# Fitting a minibinder to the helical face of a family 2 glycosyltransferase

This site on a glycosyltransferase family 2 protein posed a mixed chemical problem. Its helices displayed leucine, isoleucine and phenylalanine right beside lysine and arginine, so an 84-residue minibinder had to cover a greasy surface while accommodating positive charges. All structures and outcomes here were computed, and none was tested experimentally.

Target sequence: MLIAIIPAKDEAHNIKDVIIKTRKYVDFVLVIDDGSIDDTKTVAESAGAFVIRNEVNLGKADALKIGFRYAIEHNFDTIVLLDADGQHDPDELPKLLNKLNEGYDIVVGARKFLPQLMPPLRIFANSFSSFLVSVICGTKILDSQSGYRVLRAEVAKKIKFETKRYQLDTEMLIKAAKCGFKIAFVEINTIYTNRAKSKINQIIDPLKFLFVTLKLAFYRCKK

Starting binder: SLSVPEATAEIRKEFKELKALGEKGEADFDEDDEALLQILEAAEDPGNHPARSIARGMAMLLNAESPQDMMDAFQVLINYLKSQ

A model of the two together, with the target as the first chain:
Amino acid sequence: MLIAIIPAKDEAHNIKDVIIKTRKYVDFVLVIDDGSIDDTKTVAESAGAFVIRNEVNLGKADALKIGFRYAIEHNFDTIVLLDADGQHDPDELPKLLNKLNEGYDIVVGARKFLPQLMPPLRIFANSFSSFLVSVICGTKILDSQSGYRVLRAEVAKKIKFETKRYQLDTEMLIKAAKCGFKIAFVEINTIYTNRAKSKINQIIDPLKFLFVTLKLAFYRCKK
Amino acid sequence: SLSVPEATAEIRKEFKELKALGEKGEADFDEDDEALLQILEAAEDPGNHPARSIARGMAMLLNAESPQDMMDAFQVLINYLKSQ
């Protein structure tokens, strides 16, 4: 049985279409409404999703952990992850699911990398980060930070996720690889874009990413 | 490019601002963010050679312009993490 977990905050305008399209490919749609102040919950329910609402914004990582717990407790065997904002096309799910069925444990929708849309320093940093994560994982990692994924529930059972911000996406891949899970990638139509962020995040986030990634290089899989 | 002291001062300033936002509930500031800030603060002590080496590694990453520059910075950071 397949569950889609969709973390959402203030996505009332986008989430209906995402749910309606996703329902075509999964048995159950779970929305984690992470402290929305708009009509996100009501719209999601009207589109046929089951909604778990946080009263305050706890962040995407904590929302995903709630979704993973739900999937495990209700005996779903396959988990689909995608965002509520319409950047991921749910009609691409068959590509990810078909790849998973080839014997992989995690399949990541790799965003299109268009270097003509990026400053040269960012192209270099992105390539180097992917190389670093690939060396740590022992396999080629095309996109460590895409949130569009399908995974076996065993991955969510085995791995304790400890980061609070979007570094969870990279943490998942490194810990899964270190625990012997098989990771694959399929290209999706979503274009890799530089995250538009405050000046603080533009300096801190690359450094924190590298610090957390290097710490995870020493992670040892627990039984 | 910035000198090592200039780069570390700028990075330290940005972490302090993020911490202040976290105290207001306007950003996430977790234990890894705090660890990085504490390393940068400890690096102000000339006798704290490990902290100064890591702060240098962070500054080298900020200033990196080639694959070799990044590899040199990673070696400094890896050596610190191996000593933990």
């Amino acid at each position: 049985m397949l569950i889609a977990i969709i973390p959402a905050k203030d996505e009332a305008h986008n989430i209906k279409d995402v749910i309606i399209k996703t329902r075509k490919y999964v048995d159950f749609v779970l929305v984690i409404d992470d402290g929305s102040i708009d009509d996100t919950k009501t719209v999601a329910e009207s589109a046929g999703a089951f909604v778990i609402r946080n009263e305050v914004n706890l962040g995407k990582a904590d929302a995903l952990k709630i979704g993973f717990r739900y999937a495990i407790e209700h005996n779903f065997d396959t988990i689909v992850l995608l965002d509520a904002d319409g950047q991921h096309d749910p009609d691409e799910l068959p590509k990810l699911l078909n790849k998973l069925n080839e014997g992989y444990d995690i399949v990541v929708g790799a965003r299109k990398f268009l270097p003509q849309l990026m400053p040269p320093l960012r192209i270099f940093a992105n390539s180097f980060s992917s190389f670093l994560v690939s060396v740590i994982c022992g396999t080629k990692i095309l996109d460590s930070q895409s949130g569009y994924r399908v995974l076996r529930a065993e991955v969510a059972k085995k791995i304790k996720f400890e980061t609070k911000r979007y570094q969870l996406d990279t943490e998942m891949l490194i810990k899964a690889a270190k625990c012997g899970f098989k990771i694959a990638f399929v290209e999706i139509n979503t274009i890799y874009t530089n995250r538009a962020k405050s000046k603080i995040n533009q300096i801190i986030d690359p450094l924190k990413f590298l610090f957390v990634t290097l710490k995870l290089a020493f992670y040892r899989c627990k039984k | 490019s910035l000198s090592v002291p200039e780069a570390t001062a700028e990075i330290r300033k940005e972490f302090k601002e993020l911490k202040a936002l976290g105290e207001k509930g306007e950003a996430d500031f977790d234990e890894d963010d705090e660890a990085l800030l504490q390393i940068l603060e400890a690096a102000e002590d000339p006798g704290n050679h490990p902290a100064r080496s890591i702060a240098r590694g962070m500054a080298m990453l900020l200033n990196a312009e080639s694959p070799q520059d990044m590899m040199d910075a990673f070696q400094v950071l890896i050596n610190y993490l191996k000593s933990q």

Below, residues numbered above 100 belong to the target, and all replacements are in the binder. At the start, binder helix 1 lay against target I200, I203, I204 and L207, while helix 4 stretched from F124 and F128 to L214 and F218. Binder aspartates in and just before helix 2 paired with target R165, K208 and K215.

## Helices 3 and 4 on the hydrophobic face

Next to the starting binder, the L62H/L77M mutant was predicted to bind better. L62 had lacked a steady partner, whereas H62 rested on target I203. L77 had only grazed target L214, while the flexible M77 settled against L210. Either could have helped, and the pair became the working design.

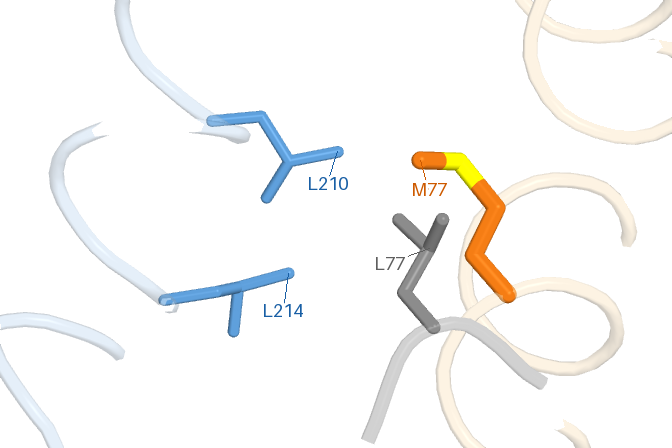
L77M near target L210 and L214, with the old side chain gray, the new one orange and target residues blue. In every panel, a dashed line is a polar contact in that particular model; the text counts only contacts that most of the models share.

The I78F mutant was predicted to bind more avidly than the working design. I78 had made no lasting contact, but the larger ring reached target L214, and binder F74 and M77 gained contacts too. Extra nonpolar coverage probably explained the gain, and F78 was kept.

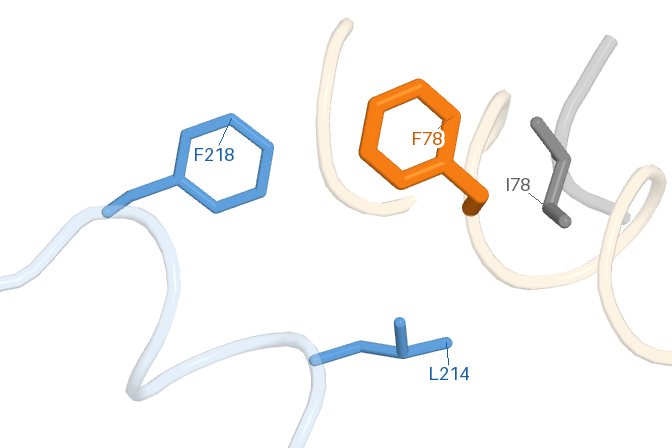
I78F beside target L214 and F218.

As a variant of the working design, H62I/L81W was a weaker binder in the prediction. I62 retained target I203 and added L207. W81 exchanged target L214 for F218, while binder E10 lost I203 and M77 lost F211. The bulky indole may have disturbed its neighbors, though neither replacement was tested alone. Both were dropped.

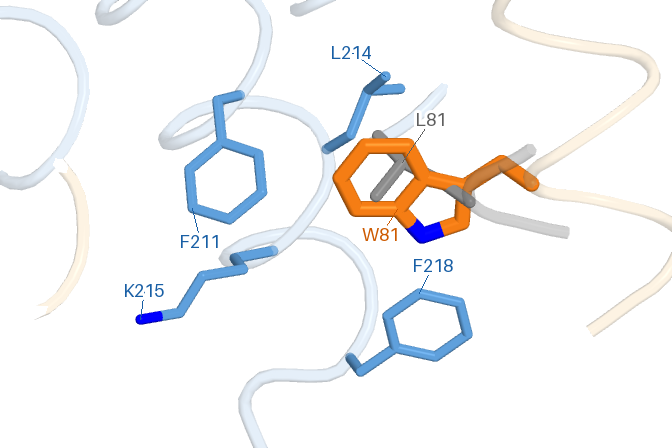
L81W among target F211, L214, K215 and F218, with the old binder laid onto the new pose.

Against the target, E31Y/M70W/F78D was computed to perform far worse than the working design, and was discarded. It could not be placed reliably, leaving only the old contacts as evidence. E31 had no regular partner, M70 had fitted against target L121, F124 and A125, and F78 had covered L214. A carboxylate beside leucine or an oversized tryptophan could each have been costly.

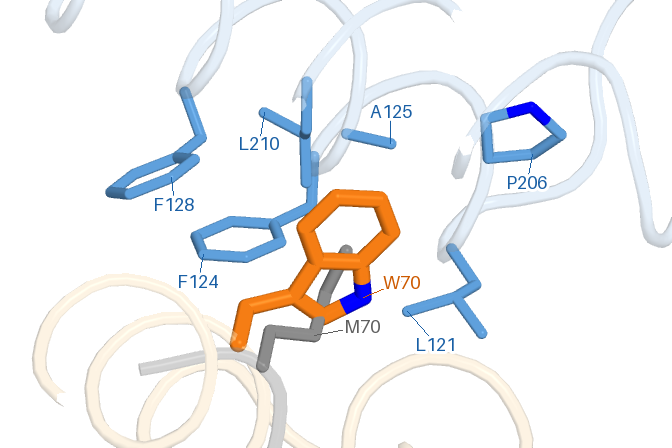
M70W with target L121, F124, A125, F128, P206 and L210.

The P67M/F74A mutant was expected to show stronger binding than the working design. P67 had touched target F124, whereas M67 reached S127 and F128. F74 had contacted F128, L132 and L214, while the small A74 sat against L210. Binder M70 also gained F128, suggesting that removing the ring let the methionines approach. Both replacements were carried forward.

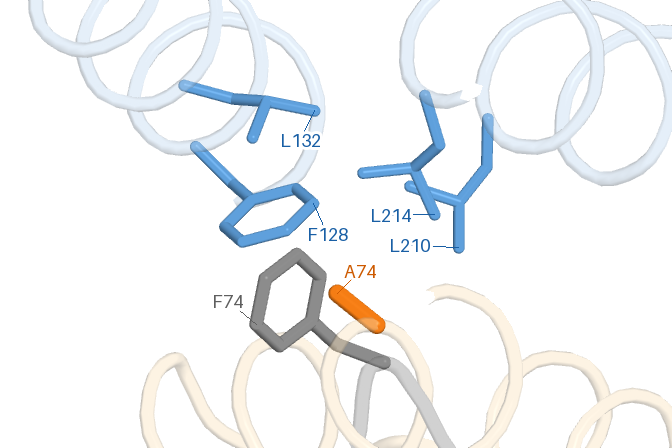
F74A near target F128, L132, L210 and L214.

## Helix 1 and the neighboring central contacts

Applied to this binder, L18H/M77I yielded predicted binding equivalent to the working design's, and was not kept. H18 held target I204 but lost I200, and I77 held L210 while trading F211 for L214. The interface apparently tolerated this redistribution.

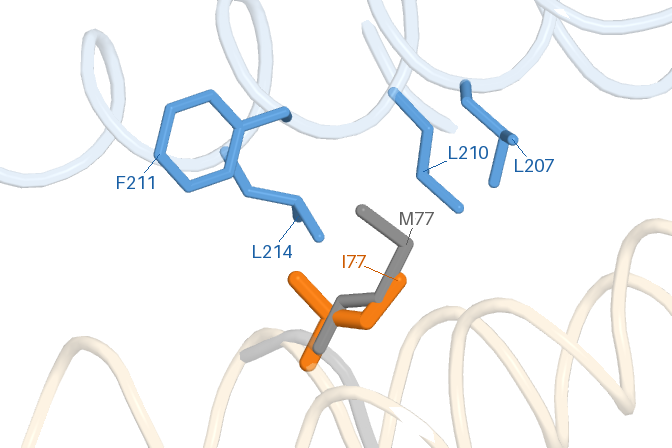
M77I with target L207, L210, F211 and L214.

Compared with the working design, E14A/D28E/M70Q was modelled as binding equally well. A14 touched target I203 and I204, as glutamate had, and E28 preserved the salt bridge to R165. The polar Q70 kept F124 and F128 but lost A125, while binder E17 picked up I200. The working design stayed unchanged.

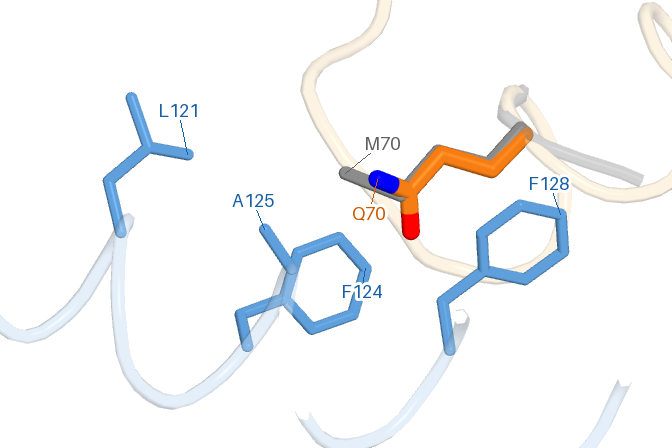
M70Q beside target L121, F124, A125 and F128.

The E14A/D28E/I54M mutant was predicted to bind more avidly than the working design, and replaced it. A14 again met target I203 and I204, E17 again gained I200, and E28 touched R165 without a salt bridge. M54 reached target F211, where I54 had had no stable contact. That made methionine a plausible contributor, although M70Q could have masked a benefit from the two shared replacements in the previous mutant.

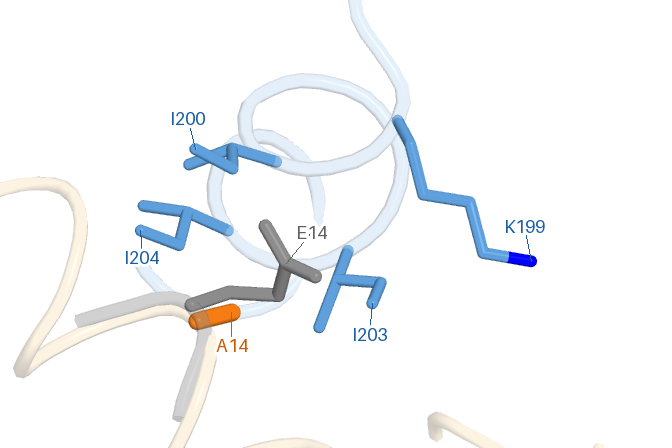
E14A near target K199, I200, I203 and I204.

Built on the working design, M58V/H62M was a weaker predicted binder and was set aside. V58 still touched target L207, but M62 lost histidine's hold on I203. Elsewhere, contacts formed with target L207 and F211 while others to P206, F131 and L121 disappeared. Both mutants that replaced H62 had fared worse, hinting that its compact ring suited this spot, but each carried a second change.

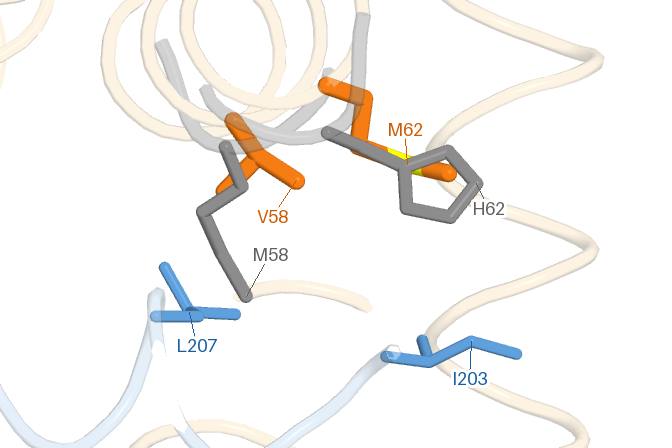
M58V and H62M with target I203 and L207.

## Helix 2 and the charged rim

Against the target, L18K/L36M was computed to perform on par with the working design, and was not adopted. K18 lost target I200 and brought a positive charge close to K208. M36 added L207 and K208 to leucine's contact with F211, so wider packing may have offset the repulsion.

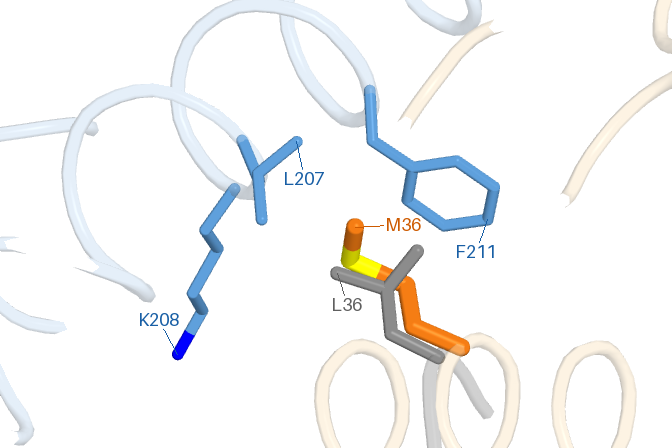
L36M beside target L207, K208 and F211.

The D33E mutant was expected to show binding comparable to the working design's. The longer acid kept its salt bridge to target K208 and added one to R165, as did binder D30. Exposed ion pairs often barely repay the cost of shedding water, which might explain the lack of gain. D33 stayed.

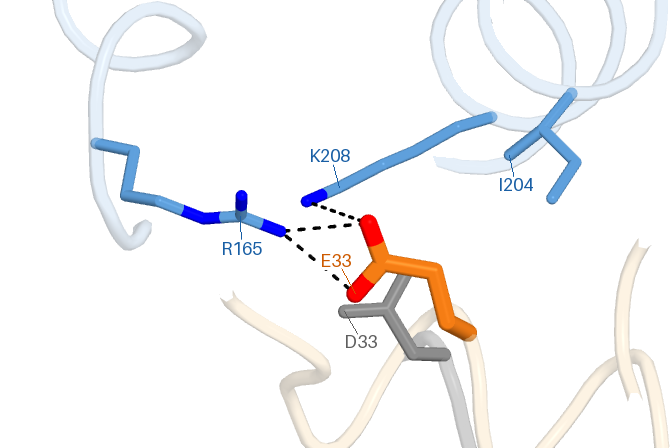
D33E near target R165, I204 and K208.

Introducing E17I/L36I/L81Q yielded a binder modelled as equivalent to the working design. I17 and I36 retained target I200 and F211, respectively. Q81 gave up L214 but stayed against K215 and F218 and hydrogen-bonded to the F211 backbone, perhaps compensating for the lost packing. None was carried forward.

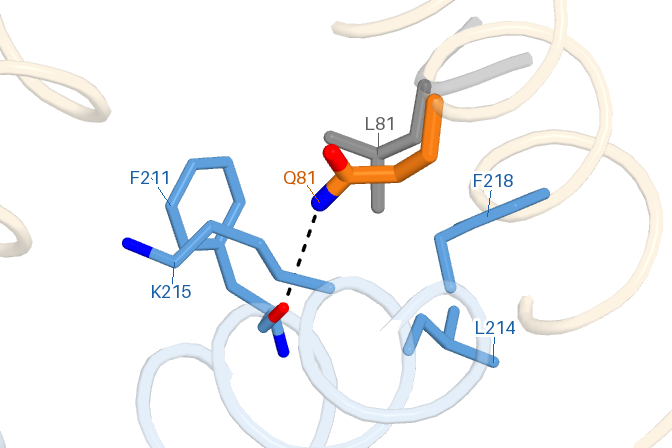
L81Q among target F211, L214, K215 and F218.

Next to the working design, D33E/A35R was predicted to bind equally well, and was also left aside. E33 again bridged target R165 and K208, and R35 leaned on F211 as alanine had. Arginine's aliphatic stem could have supplied that contact with its charge facing water.

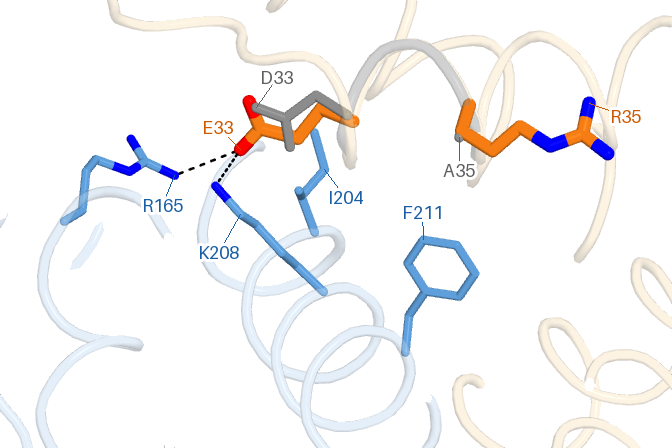
D33E and A35R with target R165, I204, K208 and F211.

## Around target F211

The E10L/E17G/L36F mutant was predicted to bind less avidly than the working design, and was dropped. L10 kept target I203, but G17 only brushed I200. F36 spread from F211 onto L207 and K208, while binder D32, A35 and H62 lost V212, F211 and I203, respectively. Crowding by the ring or a glycine-loosened helix could have been responsible.

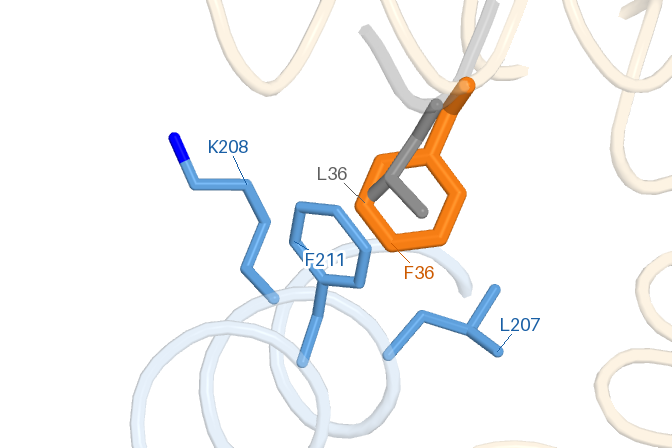
L36F beside target L207, K208 and F211.

As a variant of the working design, M54G/S66N/M77S was a far weaker binder by prediction, and was not kept. No reliable bound arrangement emerged. Both methionines had lain against target F211, with M77 also covering L210, whereas S66 had merely skimmed L121 and F124. Losing two long nonpolar side chains seemed the likeliest cause, though no replacement was isolated.

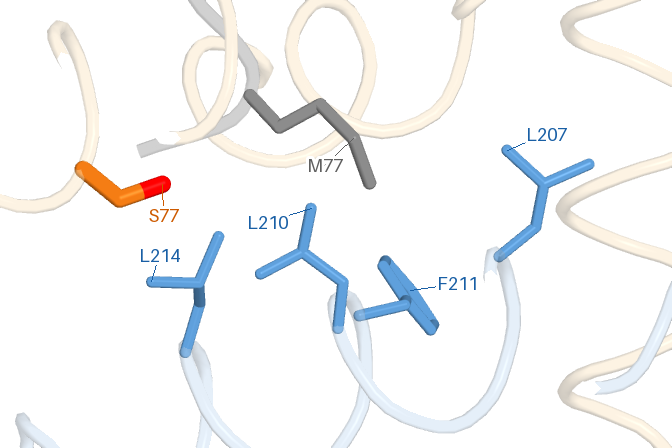
M77S near target L207, L210, F211 and L214, with the mutant laid onto the earlier design's pose.

## The interface as a whole

The best design carried E14A, D28E, I54M, L62H, P67M, F74A, L77M and I78F. It was predicted to bind far better than the start, with a confidently modelled interface.

Final binder: SLSVPEATAEIRKAFKELKALGEKGEAEFDEDDEALLQILEAAEDPGNHPARSMARGMAMLHNAESMQDMMDAAQVMFNYLKSQ

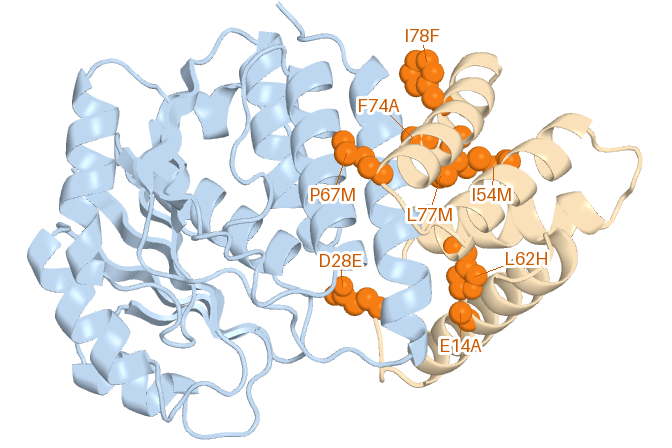
The whole final complex, with the target pale blue, the binder pale orange and side chains that differ from the start as orange spheres.

The predictions favored broad nonpolar coverage by side chains of suitable size. That meant flexible methionines at binder positions 54 and 77 around target F211, and at 67, 70 and 71 around F128, with a small residue at 74 and an aromatic one at 78 against L214. Binder I11, A14, F15, L18, M58, L61 and H62 covered the target's I200 to L207 stretch. Acids at binder positions 30, 32 and 33 matched target K208 and K215, although additional salt bridges brought no predicted advantage.

The predictions disfavored combinations that put a charge at 78, cut back 54 and 77, replaced H62, placed glycine in a helix, or added bulky rings at 36, 70 or 81. Each of these came with other replacements, so they remained cautions about individual positions rather than separately demonstrated effects.